A binder for this site on profilin, an actin-binding protein, here from a Hypocreales fungus, faces a mixed chemical problem. Hydrophobic groups, which favor burial, lie among charged side chains, which are costly to remove from water. The surface spans a helix, strands and a loop, and the binder must accommodate both chemistries across it.

Target sequence: MSLVSTGHIAKGAIISAAGDSVWATSTDLQIKPEEMKAIAAIVNGDAAAKDKAFADGLFVGGERYVMARAEERSIYARSKRDGVAIAKTKQAIVIGLHGEAQVAGNASSTVESLADYLISQSY

Starting nanobody: EVQLVESGGGVVQPGGSLRLSCVASRITIDDSIFAWYRQTPGNQRDWLATIFDGGSPAYADSVKGRFTVSRDNAKNTVYLQMNSLRPEDTALYYCRDIIYGYWGQGTLVTVSS

Predicted structure:
């Protein structure tokens, strides 16, 4: 909810850490079950899933993003001037999509800040 | 046509250093994001490092602390400084423009006694 109000994120979602359910999402963002599973596998440390994403791309809402960074709990990927920032918490995965009007660093910081907040609330 | 040309590969002993360059033509690198990959025969390309348009880097765990990615927008060039090289770093090294999907042709690095 607050992700979009910052102006740094165009669309957002929060899914379960297992990648099997949607907790919240923007009206016009529909993340497919296989996309959620791939995201969850990467942020949960599956090396094969990470390697596959860097080779083939990460799909979010049917669109292919080229992986730019993947760390233990965080991902950033690009589709031309659009981007997706992802951060895992204890129970959830925060996903933020930005468009051409936004900046990758601000989008990533916004997603990471919400993830930190959720962690502080035991999520 | 857009071209990315890698250079600086060669043969080096374990513990040695090499600096790779990726020169772009027909585009400017200023507003784009570049990454380095490497590939051994029969395997897919492995991501190593990314240099963002603002100059921030990211690294794969296997090379963090040994490799440094950088950019020089005035020379339209992206660099990979490789230190403390090991035999397992032997590979064909590629640069890639992440935003537009262009690949270079690769430069061979061989780390051997």
């Amino acid at each position: 909810m607050s992700l979009v109000s910052t102006g740094h994120i165009a669309k957002g979602a929060i899914i379960s850490a297992a990648g099997d359910s949607v907790w919240a999402t923007s009206t016009d963002l529909q993340i497919k079950p296989e996309e959620m599973k791939a995201i969850a596998a990467i942020v949960n440390g599956d090396a094969a899933a990470k390697d596959k994403a860097f080779a083939d791309g990460l799909f979010v809402g049917g669109e292919r993003y080229v992986m730019a960074r993947a760390e233990e709990r965080s991902i950033y990927a690009r589709s031309k001037r659009d981007g997706v920032a992802i951060a895992k918490t204890k129970q959830a995965i925060v996903i933020g999509l930005h468009g051409e009007a936004q900046v990758a660093g601000n989008a990533s910081s916004t997603v990471e800040s919400l993830a930190d907040y959720l962690i502080s609330q035991s999520y | 046509e857009v071209q990315l040309v890698e250079s600086g590969g060669g043969v080096v002993q374990p513990g040695g250093s090499l600096r790779l360059s990726c020169v772009a033509s027909r585009i400017t690198i200023d507003d784009s994001i570049f990454a380095w990959y490497r590939q051994t025969p029969g395997n897919q390309r492995d991501w190593l490092a990314t240099i963002f348009d603002g100059g921030s880097p990211a690294y794969a765990d296997s090379v963090k602390g040994r490799f440094t990615v950088s950019r020089d927008n005035a020379k339209n060039t992206v660099y990979l400084q490789m230190n403390s090289l090991r035999p397992e770093d032997t590979a064909l090294y590629y640069c890639r423009d992440i935003i537009y999907g262009y690949w270079g042709q690769g430069t061979l690095v061989t780390v051997s006694s």

All structures and outcomes here come from computed predictions of the interface, not from measurements of binding. Residues are numbered sequentially along each chain, without an antibody numbering scheme. Every replacement is in the nanobody, and each mutant is built on and compared with the best design so far.

Problem: What does Phe52Tyr + Tyr100Asp, in CDR2 and CDR3, do to the starting design?

Solution: The modelled interface deteriorates sharply. Phe52 normally rests against target Ala68, Arg69 and Tyr76, while Tyr100 hydrogen-bonds to target Arg81. The mutant cannot be placed reliably on the target, so its contacts are unknown, and either the added hydroxyl or the lost ring could be responsible.

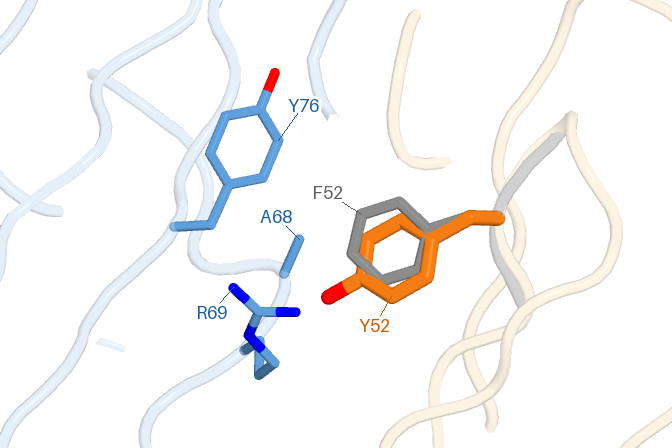
Phe52Tyr overlaid on the earlier pose near target Ala68, Arg69 and Tyr76, with the old side chain gray, the new one orange and target residues blue. Throughout, dashed lines are the polar contacts of just the one model drawn; the text goes by what most predictions agree on, which may be fewer bonds.

Problem: How does Thr50Trp + Tyr100Asn, spanning the same loops, fare?

Solution: It underperforms badly in silico, with no dependable binding geometry. Thr50 lies against target Ala68 and hydrogen-bonds to its backbone. Tryptophan may be too bulky there, although the Tyr100 link to target Arg81 is disturbed too.

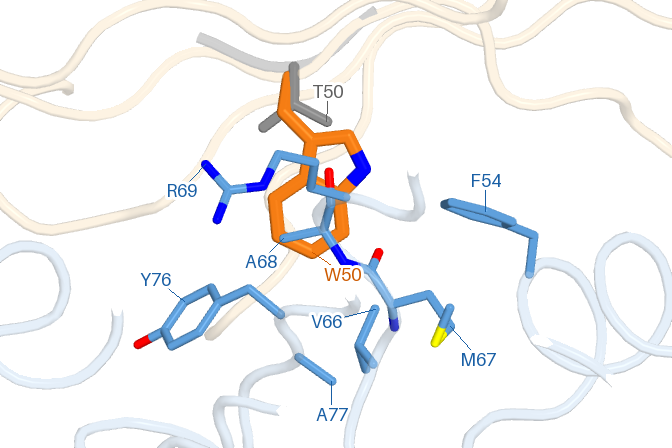
Thr50Trp overlaid on the earlier pose near target Phe54, Val66, Ala68 and Tyr76.

Problem: What follows from Ile98Trp alone in CDR3?

Solution: The modelled interaction gets much weaker. Ile98 fits against target Val66 and Arg78, whereas the tryptophan mutant finds no convincing placement. Both side chains are hydrophobic, so size or shape is the likely difficulty.

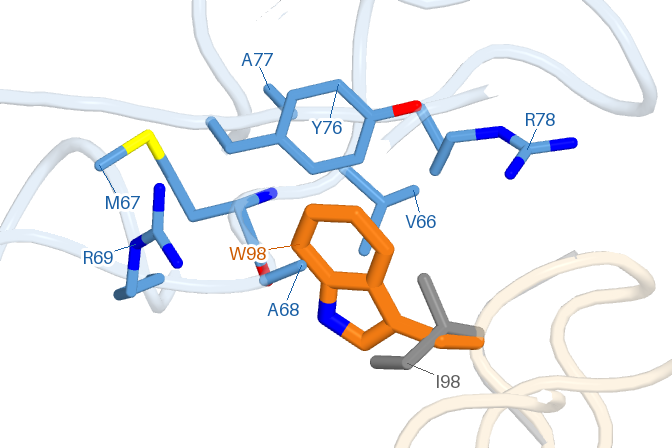
Ile98Trp overlaid on the earlier pose near target Val66, Ala68 and Arg78.

Problem: What is the effect of Thr50Leu + Ala58Pro, both in CDR2?

Solution: The pair is computed to be highly unfavorable, and its docking is uncertain. Leucine cannot offer the Thr50 hydroxyl to the backbone of target Ala68. Proline may distort the chain where Ala58 meets target Arg69. Either could account for the loss.

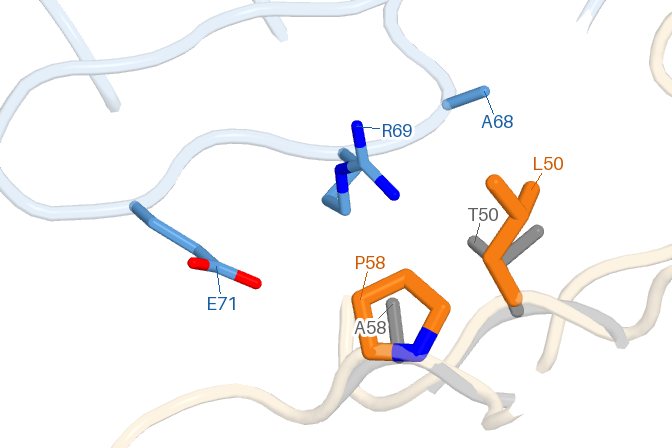
Thr50Leu + Ala58Pro overlaid on the earlier pose near target Ala68, Arg69 and Glu71.

Problem: Is Thr50Val + Tyr100Gln expected to help or hurt?

Solution: It is expected to hurt greatly, and no trustworthy pose emerges. Valine has nearly the shape of threonine without its hydroxyl, which hints that the bond to target Ala68 matters. However, glutamine also replaces the tyrosine that reaches target Arg81, so that idea is not tested alone.

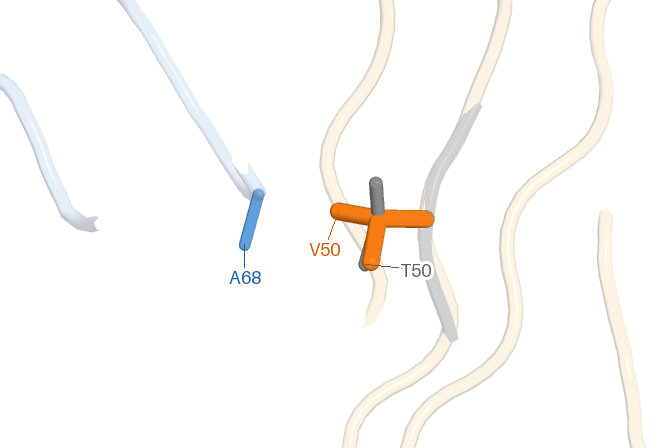
Thr50Val overlaid on the earlier pose beside target Ala68.

Problem: What happens with Ile33Gln + Ile99Tyr, in CDR1 and CDR3?

Solution: The modelled interface deteriorates severely. Ile33 only grazes target Arg78, while Ile99 leans on target Arg78 and Lys80. A new amide or a bulky ring might disrupt this region, but the mutant's placement is too uncertain to tell.

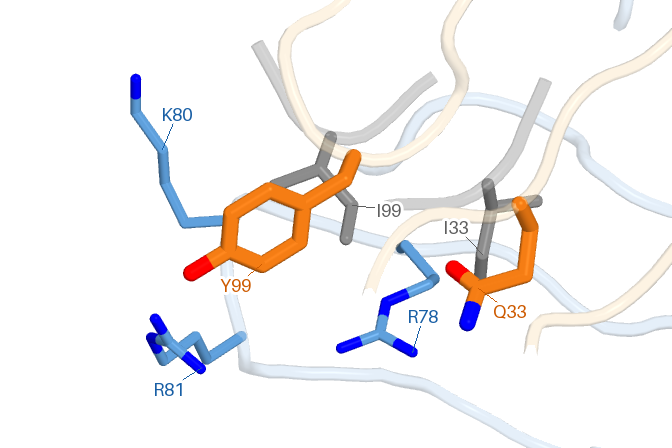
Ile33Gln + Ile99Tyr with target Arg78, Lys80 and Arg81.

Problem: How does Phe34Met in CDR1 compare?

Solution: It performs about the same in silico and is not kept. Neither side chain touches the target consistently, which probably explains why this hydrophobic exchange is tolerated.

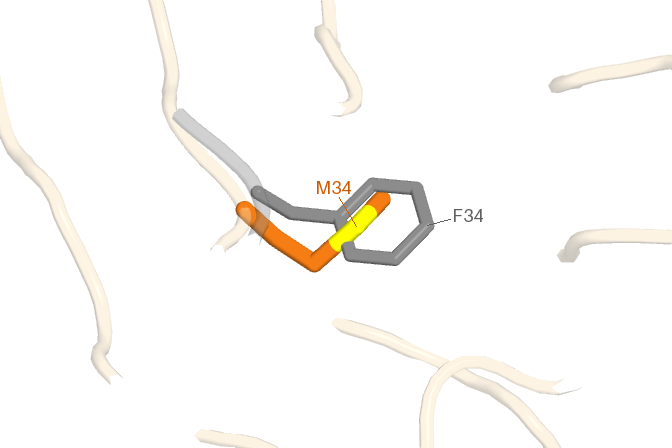
Phe34Met, with no target residue close enough to be drawn.

Problem: What does Ala58Val + Tyr100Gly, in CDR2 and CDR3, produce?

Solution: The modelled interaction gets far weaker, leaving no reliable pose. Valine adds bulk where Ala58 meets target Arg69. Glycine removes the side chain that bonds to target Arg81 and may loosen CDR3. Their effects cannot be separated.

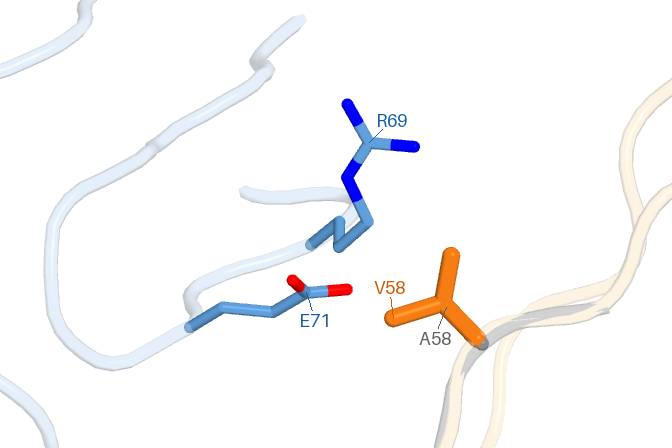
Ala58Val overlaid on the earlier pose near target Arg69 and Glu71.

Problem: How does Ser32Asp + Ile98Gln, in CDR1 and CDR3, perform?

Solution: It underperforms in silico, and its orientation on the target is unresolved. Ser32 has no lasting target contact, whereas Ile98 covers target Val66 and Arg78. A polar amide against valine is a plausible cost, though the new aspartate may contribute.

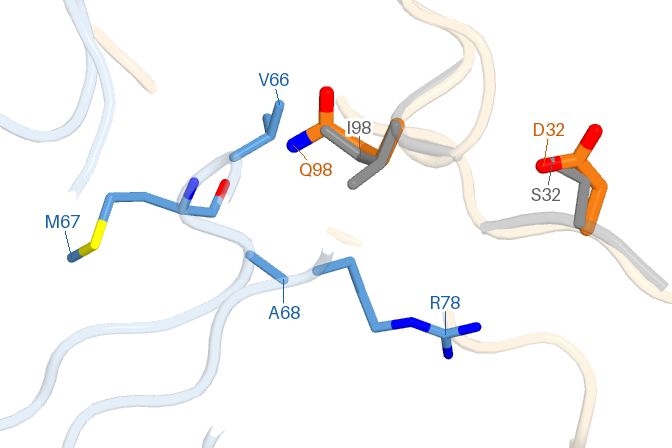
Ser32Asp + Ile98Gln overlaid on the earlier pose near target Val66, Ala68 and Arg78.

Problem: What does Ile33Leu in CDR1 do?

Solution: The modelled interface is essentially unchanged, so Ile33 stays. Isoleucine brushes target Arg78, and leucine also brushes target Ala68 and Tyr76. Such glancing contacts apparently add little.

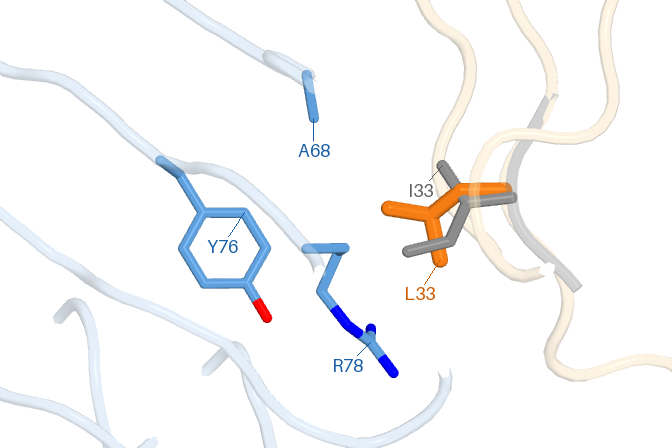
Ile33Leu with target Ala68, Tyr76 and Arg78.

Problem: What is predicted for Phe52Arg in CDR2?

Solution: It is computed to be strongly unfavorable, with no credible docking. The flat ring lying on target Ala68, Arg69 and Tyr76 gives way to a flexible, positive side chain. Lost packing and repulsion from target Arg69 are both reasonable explanations.

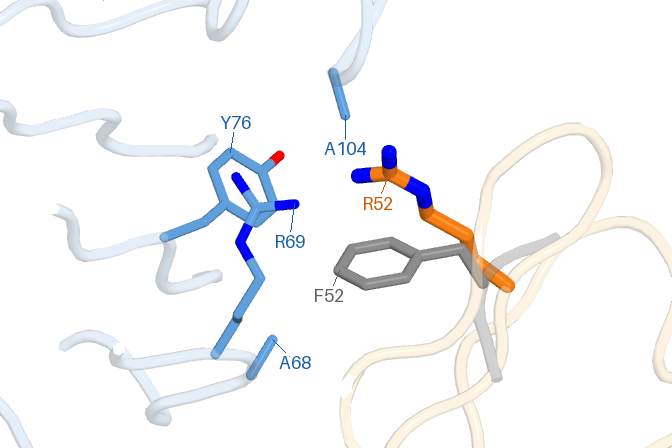
Phe52Arg overlaid on the earlier pose near target Ala68, Arg69 and Tyr76.

Problem: How does Thr50Ser + Phe52Tyr, within CDR2, turn out?

Solution: The modelled interface deteriorates markedly, and the pose becomes uncertain. Serine keeps a hydroxyl for target Ala68 but loses a methyl group, while tyrosine adds a hydroxyl to the ring by target Arg69 and Tyr76. That such modest replacements cost so much suggests a close fit at one or both positions.

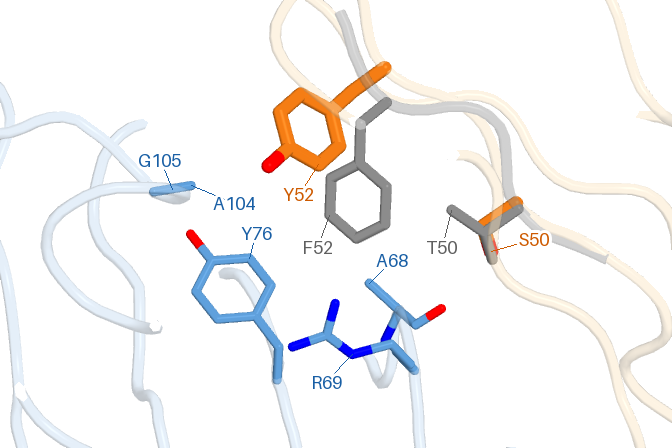
Thr50Ser + Phe52Tyr overlaid on the earlier pose near target Ala68, Arg69 and Tyr76.

Problem: What follows from Ile99Thr in CDR3?

Solution: The modelled interface improves, making this the best design so far. Ile99 rests on target Arg78 and Lys80. Thr99 keeps the Lys80 contact and gains a hydrogen bond between their backbones, so the smaller, more polar residue may let the loop settle differently.

Nearby, binder Ile98 shifts from target Arg78 to Ala68, and Tyr100 loses its bond to target Arg81. That bond is evidently not indispensable.

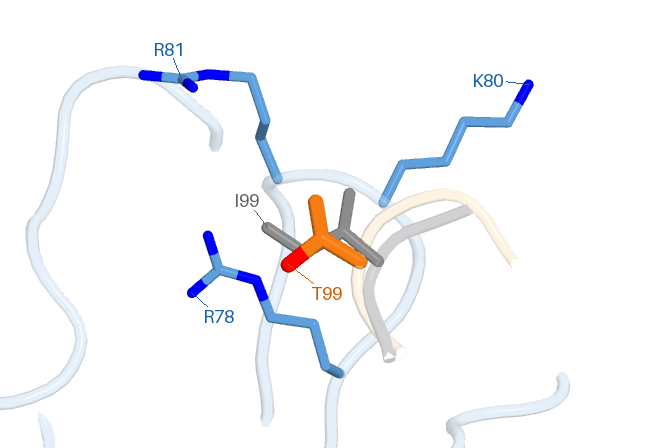
Ile99Thr with target Arg78, Lys80 and Arg81.

Problem: With Thr99 in place, what does Thr99Asp + Gly101Asp do in CDR3?

Solution: The modelled interaction gets stronger, and both replacements are carried forward. Asp99 retains the packing and backbone bond with target Lys80 and adds salt bridges to target Arg78 and Arg81. Gly101 has no stable contact, but Asp101 forms a salt bridge with target Arg64 and lies against target Val66. Charge pairing probably drives the gain, although each aspartate's share is unknown.

Elsewhere, binder Asp31 trades its salt bridge with target Arg81 for a backbone hydrogen bond. Binder Arg96 bonds to the backbone of target Phe54, and Ile98 regains target Arg78.

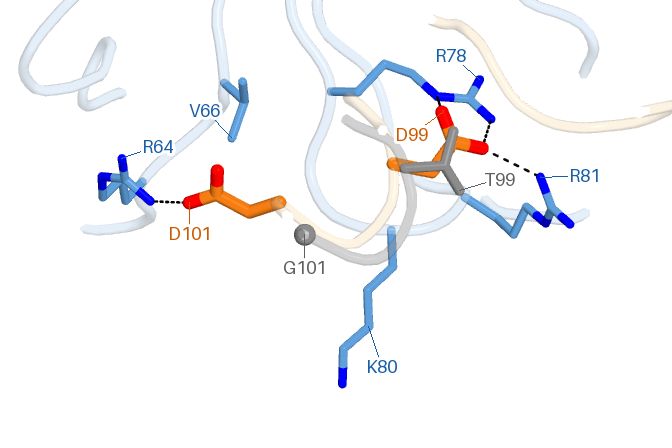
Thr99Asp + Gly101Asp with target Arg64, Val66, Arg78, Lys80 and Arg81.

Problem: What difference does Tyr59Arg in CDR2 make?

Solution: It is computed to be roughly neutral and is not adopted. Tyr59 has a backbone hydrogen bond to target Glu71, while Arg59 only skims that residue. No salt bridge appears, so placing opposite charges nearby does not guarantee pairing.

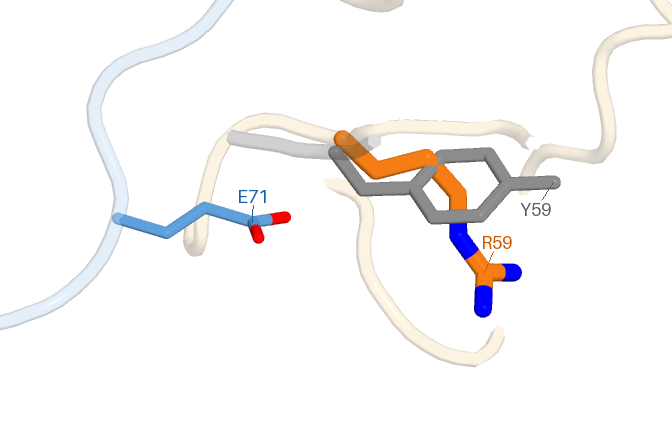
Tyr59Arg with target Glu71.

Problem: How does Ser32Ile + Ile98Val, in CDR1 and CDR3, compare?

Solution: It outperforms in silico and becomes the best design so far. Position 32 only brushes target Arg81, before and after. Val98 keeps the isoleucine's contacts with target Val66 and Arg78 and also meets target Ala68. Binder Gln44 now touches target Ala55, and Tyr100 recovers its bond to target Arg81. The shorter valine may seat the loop more snugly, but a contribution from Ile32 cannot be excluded.

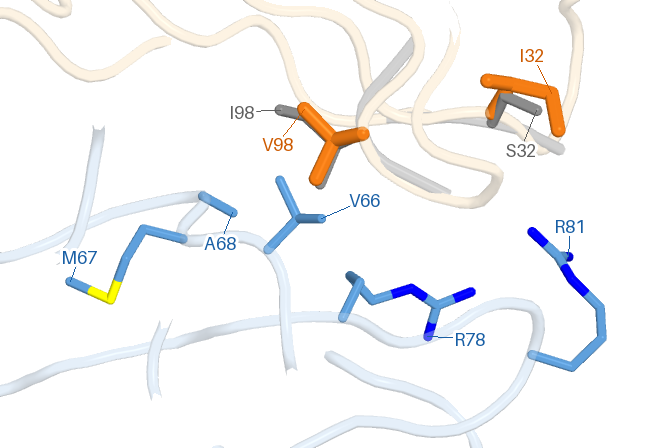
Ser32Ile + Ile98Val with target Val66, Ala68, Arg78 and Arg81.

Problem: What happens with Val98Ile + Asp99Phe in CDR3?

Solution: The pair is expected to hurt substantially. Ile98 still touches target Val66 and Arg78 but misses Ala68. Phe99 lies against target Lys80 and Arg81, without the aspartate's salt bridges or backbone bond. Binder Tyr59 gains a backbone bond to target Glu71, but the Asp31 bond to target Arg81 disappears, along with Arg96 packing on target Val66 and Tyr100 on target Lys80. Since earlier best designs carry Ile98, losing the aspartate is the likelier main cause.

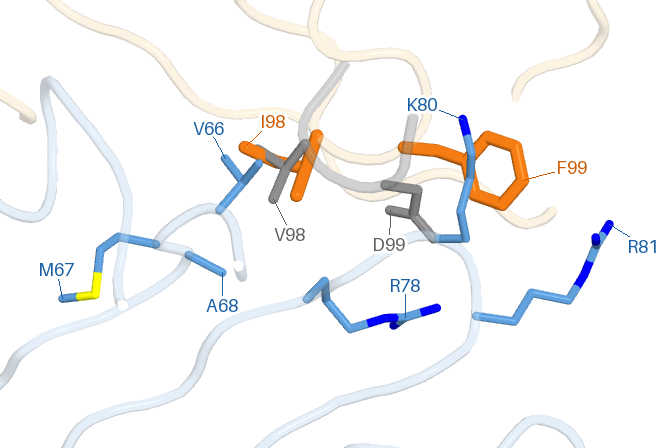
Val98Ile + Asp99Phe with target Val66, Ala68, Arg78, Lys80 and Arg81.

Problem: What is the effect of Ala58Ser in CDR2?

Solution: The modelled interaction stays about as strong, and Ala58 is retained. Serine preserves the contact with target Arg69 and adds a hydrogen bond to target Glu71. That bond may merely replace bonds to water.

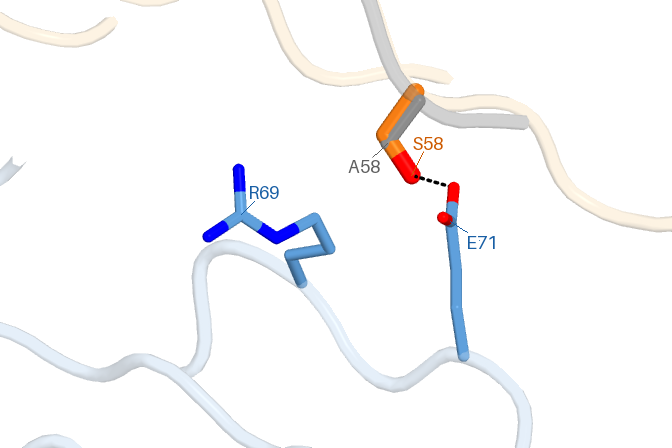
Ala58Ser with target Arg69 and Glu71.

Problem: How does Ile33Met + Asp99Ala, in CDR1 and CDR3, fare?

Solution: The modelled interface deteriorates greatly. Ile33 now rests on target Arg78, and methionine extends that contact to target Tyr76. Ala99 holds the backbone bond with target Lys80 but cannot form salt bridges. Binder Asp31 and Tyr100 lose their bonds to target Arg81, and Val98 leaves target Arg78. The missing carboxylate again looks responsible, though methionine is not tested alone.

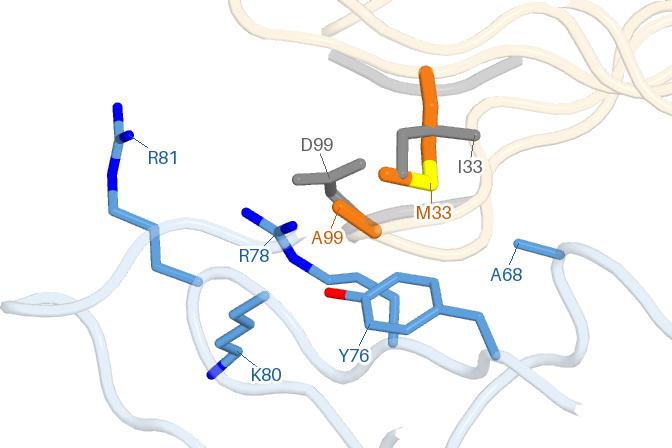
Ile33Met + Asp99Ala with target Ala68, Tyr76, Arg78, Lys80 and Arg81.

The best design overall carries Ser32Ile + Ile98Val + Ile99Asp + Gly101Asp. It far outperforms the starting nanobody in silico, and its interface is predicted with confidence.

Final sequence: EVQLVESGGGVVQPGGSLRLSCVASRITIDDIIFAWYRQTPGNQRDWLATIFDGGSPAYADSVKGRFTVSRDNAKNTVYLQMNSLRPEDTALYYCRDVDYDYWGQGTLVTVSS

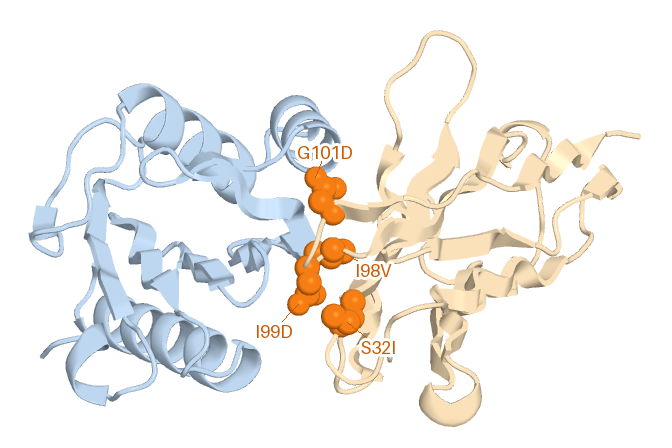
The final complex, with the target pale blue, the binder pale orange and side chains differing from the start as orange spheres.

Against this target, the predictions favor close packing on the strands combined with acidic partners for the arginines. In CDR3, they favor aspartate at 99, pairing with target Arg78 and Arg81 while its backbone bonds to target Lys80, and aspartate at 101, facing target Arg64. Position 98 suits a compact, branched hydrophobic residue such as valine over target Val66 and Ala68.

In CDR2, they favor keeping Thr50 at the backbone of target Ala68, Phe52 against target Ala68, Arg69 and Tyr76, and a small alanine or serine at 58. Framework Tyr37 and Trp47 contact target Phe54, but their importance is untested. Binder positions 33, 34 and 59 tolerate some replacements without gain.

The clearest things to avoid are tryptophan at 98 and arginine at 52, each computed to be very unfavorable alone. With less certainty, because the evidence comes from paired replacements, the predictions also discourage replacing Thr50 or Tyr100, putting tyrosine at 52 or glutamine at 98, and giving up the negative charge at 99.